# Nanobody mutations against a DUF2288 domain

A tryptophan on a strand is the largest residue of this site, which also takes in three phenylalanines and several acidic side chains. The target is a DUF2288 domain-containing protein from Pseudomonadota, and the binder is a nanobody. All structures and binding effects here come from computer prediction, not laboratory measurement.

Target: MQDEFKSLRDKLHAEFAQVDWKEIERFFSRGMLINVSKELDLLAVAEAMANDDRKSVQFWIDSGGVARMTDDIALDFARRQPALWAVVVAPWILVQERIIH

Starting nanobody: QVQLQESGGGSVQAGGSLKLSCAASGRSFSRFNVGWFRQAPGQDREFVATIPPDGITYYADSVKGRFTISRDNAKNTGYLQMNSLKPEDTAVYYCAAIDPNFGGTAGVKYYWGQGTQVTVSS

Modelled complex:
Amino acid sequence: MQDEFKSLRDKLHAEFAQVDWKEIERFFSRGMLINVSKELDLLAVAEAMANDDRKSVQFWIDSGGVARMTDDIALDFARRQPALWAVVVAPWILVQERIIH
Amino acid sequence: QVQLQESGGGSVQAGGSLKLSCAASGRSFSRFNVGWFRQAPGQDREFVATIPPDGITYYADSVKGRFTISRDNAKNTGYLQMNSLKPEDTAVYYCAAIDPNFGGTAGVKYYWGQGTQVTVSS
């Protein structure tokens, strides 16, 4: 299956998912969730992380756009049940709330 | 387990159109991403397009603007509308249900159809 993709970008697009909080909640307690701010391109972040683009990832961490998911964000997602997008970049699951409107 | 059956393949002249269907059975399609892939003789299987349950479609560069992926979750069916077909589009086309199973140990799981032949004559 990995050979079916000419690029990592194609693979990430095929494999990212719309999820409910309940589907990924167990990974929060394991420390595996990374929150990606609404302003960033989720799959661009995922691609940079998978390619070890340390400079871009560090820039996003420093600017607050990429961070391990906090208790406050997890609680907010549990209460509001917003539309969430997720993609696996092992060992992490990147999560982004999608704004509808 | 989900089982997939493609249909709608056939022969067409260059510039023509075909619409492929992918009927799912055994389990609801509604949570899976639907993907289309193709394999020409002597080539590796290649990605064509994907559509998540309620998200943004994505296409390989080689088909962008000519192919349209869609789905009908109520009918448990995915579709690939192929327009402006070229001889290089000749391949066996496979539907895939893609389960981004975040609890799985091996990552994302793919369920494949049997394939349908598309032949484009010049």
């Amino acid at each position: 299956m990995q050979d079916e993709f000419k690029s990592l970008r194609d693979k990430l697009h095929a494999e990212f998912a719309q999820v409910d909080w309940k589907e990924i909640e167990r990974f929060f307690s394991r420390g595996m969730l990374i929150n990606v701010s609404k302003e960033l391109d989720l799959l661009a972040v995922a691609e940079a992380m998978a390619n070890d683009d340390r400079k871009s990832v560090q820039f996003w961490i420093d600017s607050g756009g990429v961070a391990r998911m906090t208790d406050d964000i997890a609680l907010d997602f549990a209460r509001r049940q917003p539309a969430l997008w997720a993609v696996v970049v092992a060992p992490w699951i990147l999560v982004q709330e999608r704004i509808i409107h | 387990q989900v089982q997939l059956q493609e249909s709608g393949g056939g022969s067409v002249q260059a510039g023509g159109s075909l619409k492929l269907s992918c009927a799912a059975s055994g389990r609801s399609f509604s949570r899976f991403n639907v993907g289309w892939f193709r394999q020409a003789p002597g080539q590796d299987r290649e990605f064509v397009a994907t559509i998540p349950p309620d998200g943004i479609t994505y296409y390989a560069d080689s088909v962008k603007g000519r192919f349209t992926i869609s789905r009908d979750n109520a009918k448990n069916t995915g579709y690939l509308q192929m327009n402006s077909l070229k001889p290089e589009d000749t391949a066996v086309y496979y539907c895939a249900a893609i389960d981004p199973n975040f609890g799985g140990t091996a990552g994302v799981k793919y369920y494949w159809g049997q394939g349908t032949q598309v032949t484009v004559s010049s």

Numbering runs sequentially along each chain, without an antibody scheme. Each candidate is built on the running best and compared with it.

## Leucine in place of Tyr58, tryptophan in place of Tyr110

Status of Leu58 with Trp110: predicted affinity is about the same as for the starting design, which stays the running best. In CDR2, Leu58 still meets the target's His13 but loses Asp10. In CDR3, Trp110 keeps tyrosine's hydrogen bond to the target's Glu15, probably through its ring NH, and adds packing on Ala14. Lost framework contacts with the target's Glu4 may offset that gain.

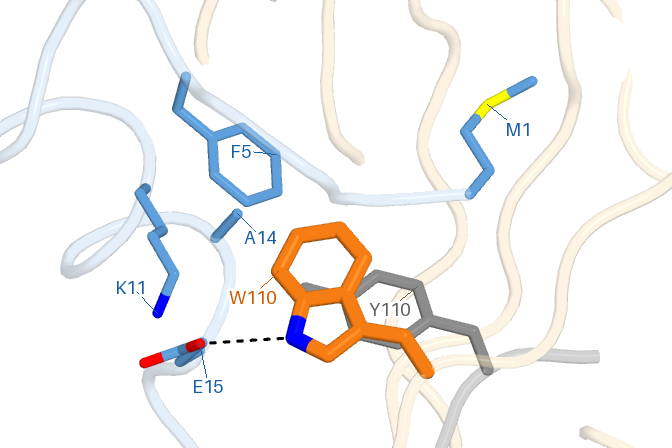
Tryptophan (orange) in place of Tyr110 (gray), with the target's Phe5, Ala14 and Glu15 in blue. The close-ups each come from a single predicted structure, whose polar contacts are dashed; the text follows the consensus of the predictions, so the two can differ.

## Arginine in place of Gly55, methionine in place of Phe102

Introduced into the binder, Arg55 and Met102 leave predicted affinity roughly conserved, and neither is kept. Position 55 in CDR2 makes no lasting contact either way. Phe102 in CDR3 covers a hydrophobic patch that includes the target's Val19, Ile24, Phe27, Val88 and Ile93. Methionine packs against only Ile24 and Val88 and adds a backbone hydrogen bond to Arg26, so an aromatic ring seems dispensable.

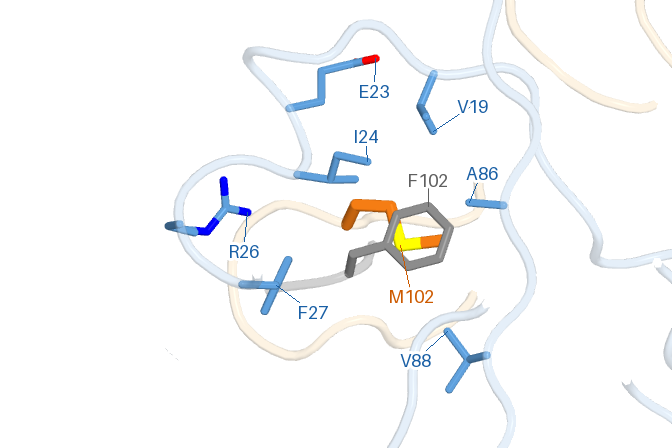
Methionine in place of Phe102, near the target's Ile24, Arg26 and Val88.

## Phenylalanine in place of Tyr110

Predicted affinity following the Phe110 mutation decreases sharply, and the candidate is dropped. No reliable pose emerges. Only a hydroxyl is removed, which suggests that the hydrogen bond to the target's Glu15, also made by tryptophan, helps anchor the binder.

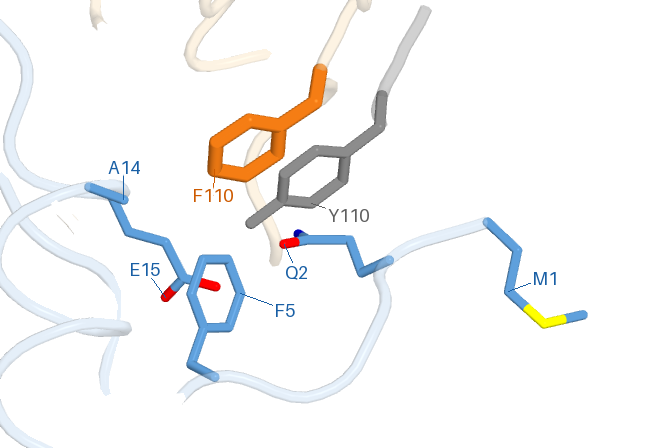
Phenylalanine in place of Tyr110, beside the target's Phe5 and Glu15.

## Leucine in place of Phe102

Status of Leu102: predicted affinity is improved, giving a new running best. Leucine only grazes the patch that phenylalanine covered, including the target's Ile24, Phe27 and Val88. A smaller hydrophobic group may let the loop settle more easily, but the contacts do not explain the gain.

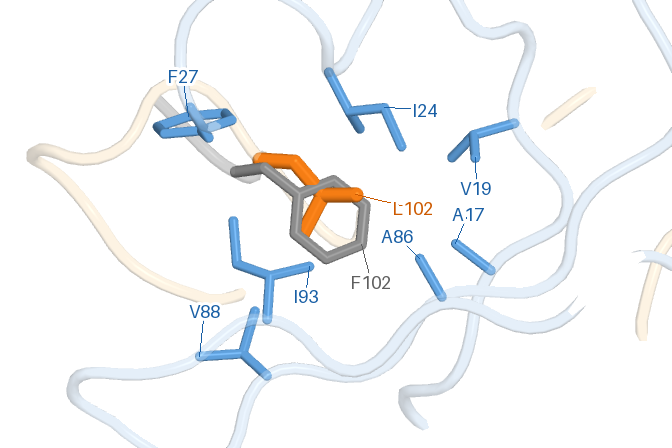
Leucine in place of Phe102, among the target's Ile24, Phe27 and Val88.

## Threonine in place of Tyr58, tyrosine in place of Gly103

Introduced together, Thr58 and Tyr103 severely compromise predicted affinity and are discarded. The complex has no dependable pose. Threonine may be too short to reach the target's His13, or tyrosine may crowd CDR3 where glycine brushed the target's Arg26 and Phe27.

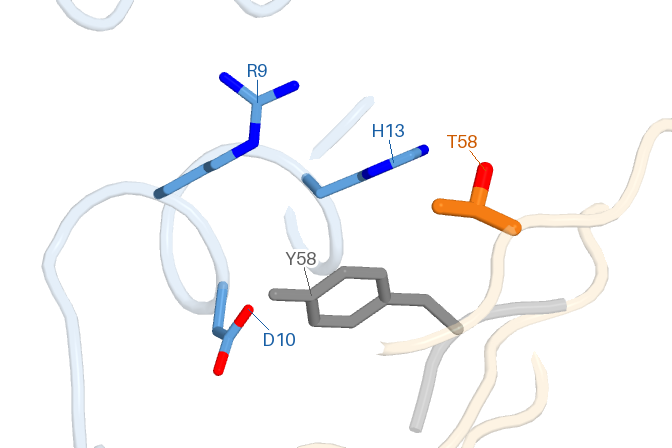
Threonine in place of Tyr58, near the target's Asp10 and His13.

## Phenylalanine in place of Ile98, alanine in place of Gly104

Modelled affinity following Phe98 and Ala104 falls steeply, so the running best stands. The binder cannot be placed with confidence. Ile98 in CDR3 rested on the target's Ala14, where a ring may not fit. Gly104 had no stable contact, but alanine could restrict the loop's backbone.

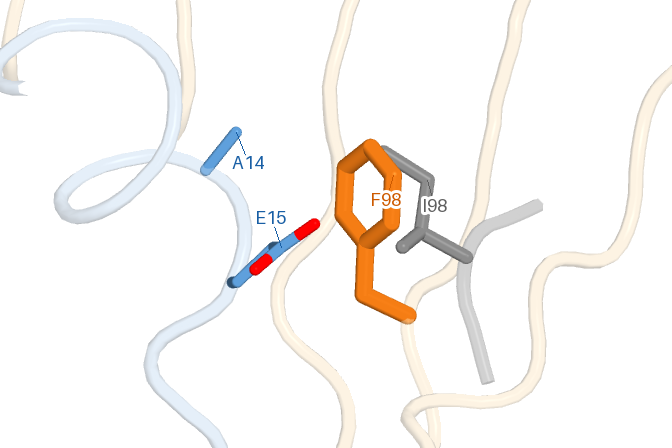
Phenylalanine in place of Ile98, by the target's Ala14 and Glu15.

## Leucine in place of Asp99, proline in place of Ala106

Status of Leu99 with Pro106: predicted affinity rises, and both are carried forward. Position 99 stays off the target. Where alanine made no lasting contact, proline's nonpolar ring lies against the target's Phe27, Met32, Val88 and Ile93, while the binder's Leu102 now packs on Glu23 and Phe27. Proline looks the likelier contributor, though removing a negative charge near an acidic target could also help.

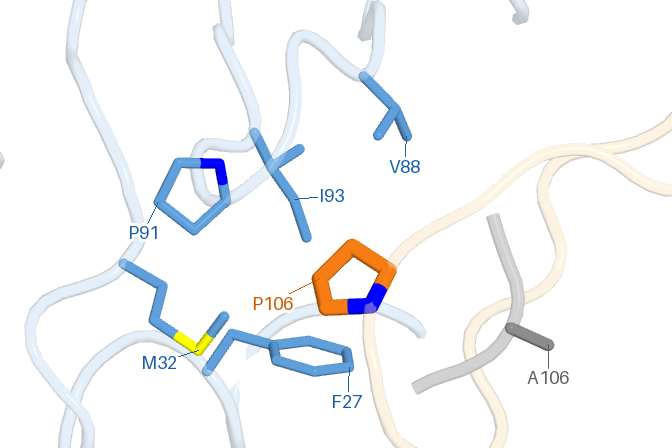
Proline in place of Ala106 by the target's Phe27, Met32, Val88 and Ile93, with the old binder laid onto the new pose.

## Methionine in place of Ile98, isoleucine in place of Leu102

Introduced into the binder, Met98 and Ile102 give a lower predicted affinity and are not kept. Met98 retains the target's Ala14 but loses Glu15. Ile102 gives up leucine's packing on the target's Glu23 and Phe27 and its backbone hydrogen bond to Arg26. Branching next to the backbone may suit this spot poorly.

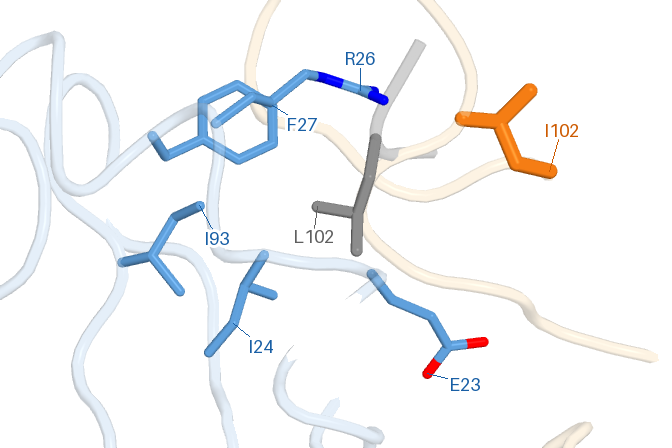
Isoleucine in place of Leu102, near the target's Glu23, Arg26 and Phe27.

## Glutamate in place of Tyr58, methionine in place of Ile98

Predicted affinity following Glu58 and Met98 decreases greatly, and the pair is dropped. No trustworthy pose is found. Glutamate would put a negative charge where tyrosine hydrogen-bonded to the target's Asp10. Repulsion is plausible, but Met98 may share the blame.

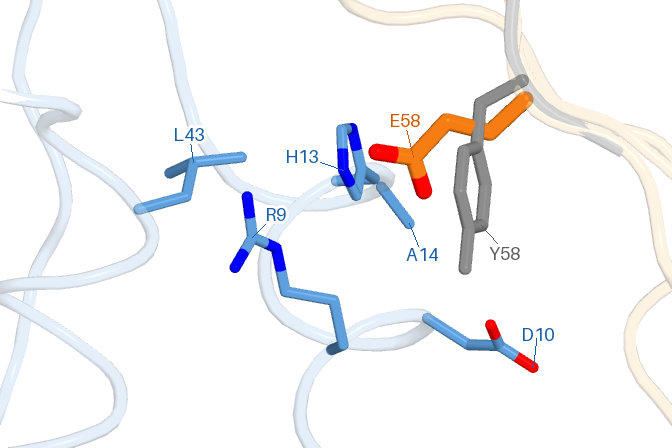
Glutamate in place of Tyr58 near the target's Asp10 and His13, with the variant laid onto the earlier design's pose.

## Phenylalanine in place of Pro53, proline in place of Ile98

Status of Phe53 with Pro98: predicted affinity is greatly improved, making this the running best. Pro53 in CDR2 had no stable contact, whereas phenylalanine reaches the target's Phe16, Ala17, Gln18 and Trp85, a natural setting for an aromatic ring. Pro98 keeps isoleucine's packing on the target's Ala14 and Glu15 and may stiffen CDR3, so the credit cannot be divided. The gain comes although the binder's Tyr58 lets go of the target's Asp10, and the binder's Asp54 loses a salt bridge to the target's Arg98.

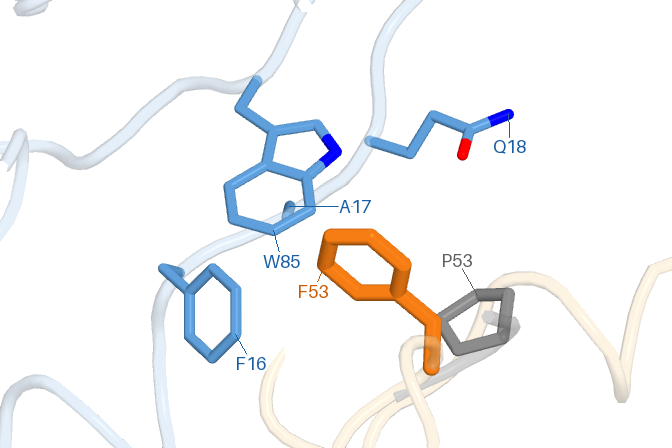
Phenylalanine in place of Pro53, with the target's Phe16, Ala17, Gln18 and Trp85.

## Leucine in place of Pro100, histidine in place of Gly107

Introduced into CDR3, Leu100 and His107 improve predicted affinity and join the running best. Leucine sits on the target's Ala17 as proline did, and histidine, like glycine, only skims Val88. The binder's Pro106 gains packing on the target's Val88, but such small changes leave the improvement largely unexplained.

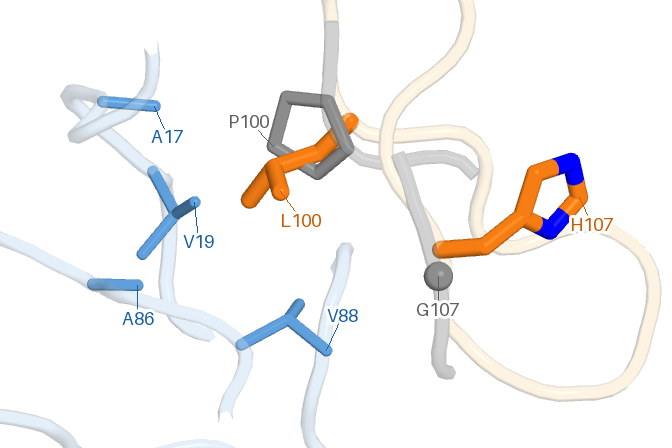
Leucine in place of Pro100 and histidine in place of Gly107, near the target's Ala17 and Val88.

## Lysine in place of Arg31, histidine in place of Pro106

Computed affinity following Lys31 and His106 drops sharply, and neither is kept. Arg31 in CDR1 forms salt bridges with the target's Asp20 and Glu23, while lysine, with its single amine, holds only Asp20. The more polar His106 loses proline's whole hydrophobic patch. Either loss could matter.

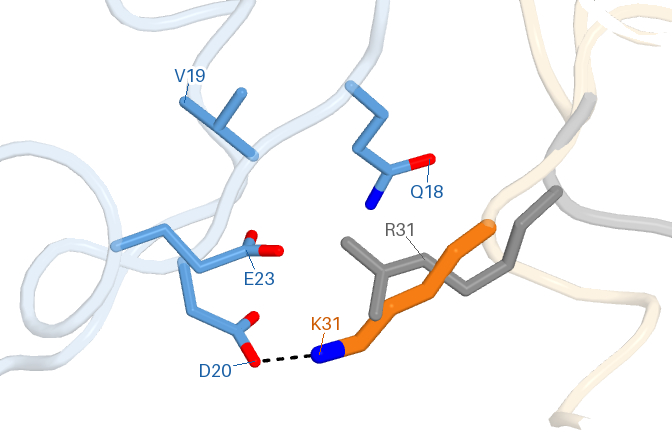
Lysine in place of Arg31, beside the target's Asp20 and Glu23.

## Isoleucine in place of Tyr59, arginine in place of Pro106

Status of Ile59 with Arg106: predicted affinity is much diminished, so the running best is unchanged. Position 59 in CDR2 has no lasting contact before or after. Arg106 leaves the hydrophobic patch for a salt bridge with the target's Asp3. The pose shifts, breaking the hydrogen bond from the binder's Asn33 to the backbone of the target's Ala14. The new charge pair appears a poor trade for proline's packing.

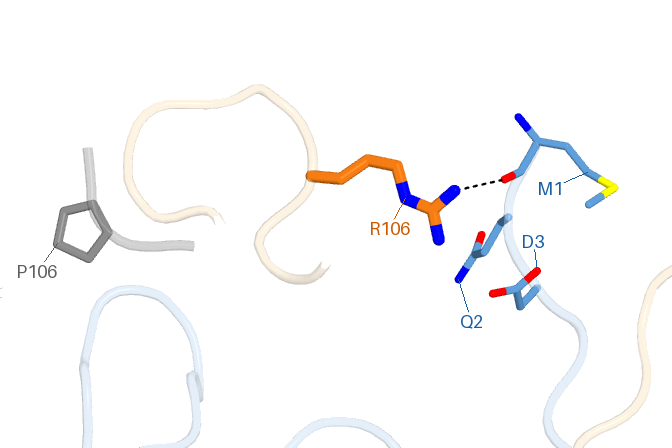
Arginine in place of Pro106 near the target's Asp3, with the old binder laid onto the new pose.

## Alanine in place of Leu102, serine in place of Tyr110

Introduced together, Ala102 and Ser110 reduce predicted affinity and are set aside. Alanine keeps the target's Arg26 and Phe27 but no longer reaches Glu23. Serine trades tyrosine's contacts with the target's Phe5 and Glu15 for a hydrogen bond to the Ala14 backbone. The binder shifts, perhaps because the shorter side chains brace it less well.

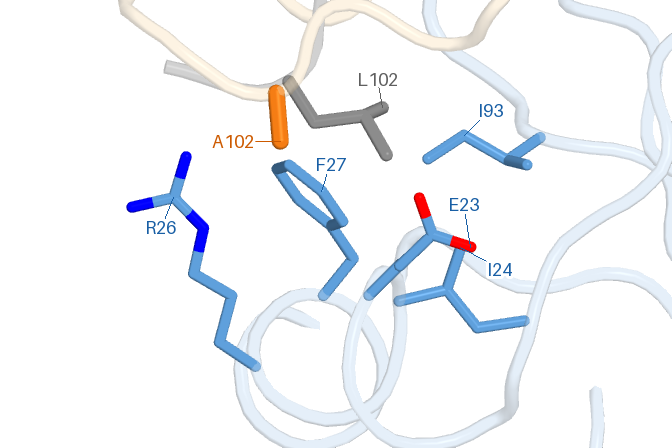
Alanine in place of Leu102, near the target's Glu23, Arg26 and Phe27.

## Proline in place of Phe53, glycine in place of Leu102

Predicted affinity following Pro53 and Gly102 decreases greatly, and both are rejected. Of phenylalanine's partners on the target, proline keeps only Trp85. Glycine merely brushes the target's Arg26, Phe27 and Arg30. Stripping hydrophobic surface from two loops at once probably accounts for the fall.

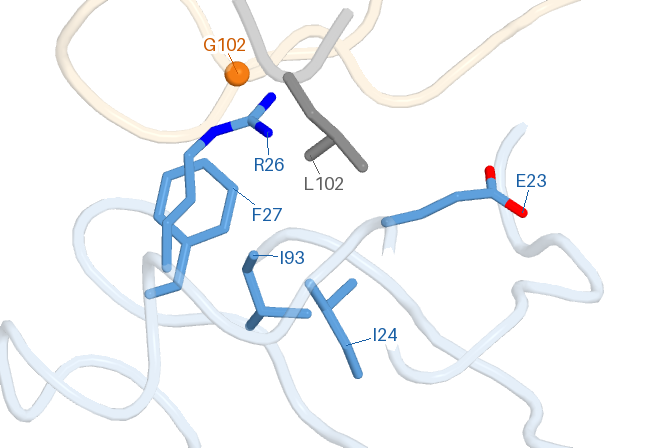
Glycine in place of Leu102, near the target's Glu23, Arg26 and Phe27.

## Proline in place of Val108

Status of Pro108: predicted affinity is far below that of the running best, which is retained. Like valine, proline packs on the target's Glu15, so the cost seems indirect, perhaps a distorted CDR3 backbone. The binder's Asn33 loses its hydrogen bond to the target's Ala14, framework packing on the target's Glu4 is lost, and the binder's Asp44 comes close to that like-charged glutamate.

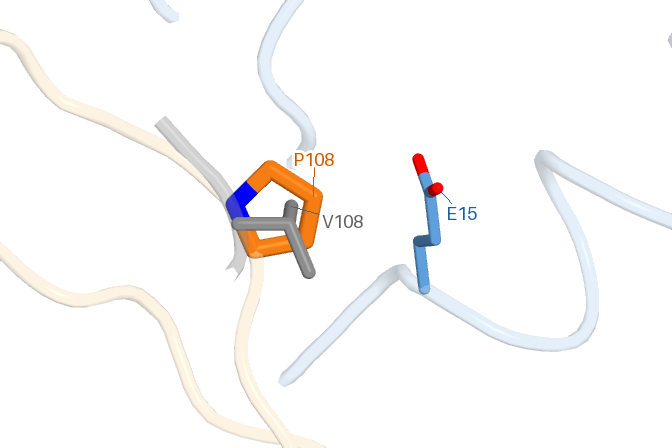
Proline in place of Val108, against the target's Glu15.

## The final design and what the target wants

The best design overall carries Phe53, Pro98, Leu99, Leu100, Leu102, Pro106 and His107. Its interface is confidently modelled, and it is predicted to bind far better than the start.

Final nanobody: QVQLQESGGGSVQAGGSLKLSCAASGRSFSRFNVGWFRQAPGQDREFVATIPFDGITYYADSVKGRFTISRDNAKNTGYLQMNSLKPEDTAVYYCAAPLLNLGGTPHVKYYWGQGTQVTVSS

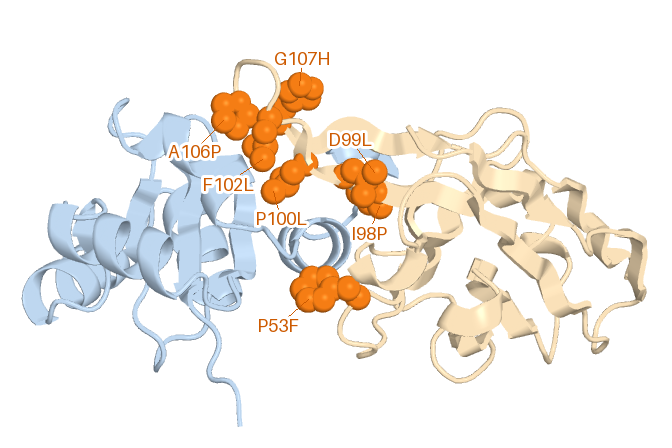
The whole final complex, with the target pale blue, the binder pale orange and the side chains that differ from the start as orange spheres.

The predictions favor nonpolar cover for two target patches. One, around Phe16 and Trp85, suits an aromatic ring at binder position 53. The other, around Phe27, Met32, Val88 and Ile93, suits proline at binder position 106, with leucine at 102 beside it.

They also favor keeping the polar anchors: a large hydrogen-bond donor at binder position 110 for the target's Glu15, Arg31 for the target's Asp20 and Glu23, and Asn33 for the backbone of the target's Ala14 and Phe16. The binder's framework residues Phe37, Arg45 and Phe47 hold the target's Glu4 and Phe5, though they are never mutated here.

The clearest mutations to avoid in the binder are phenylalanine at 110 and proline at 108, each very costly alone in the predictions. Evidence from pairs also weighs against histidine or arginine at 106, isoleucine or tiny residues at 102, threonine or glutamate at 58, and phenylalanine or methionine at 98.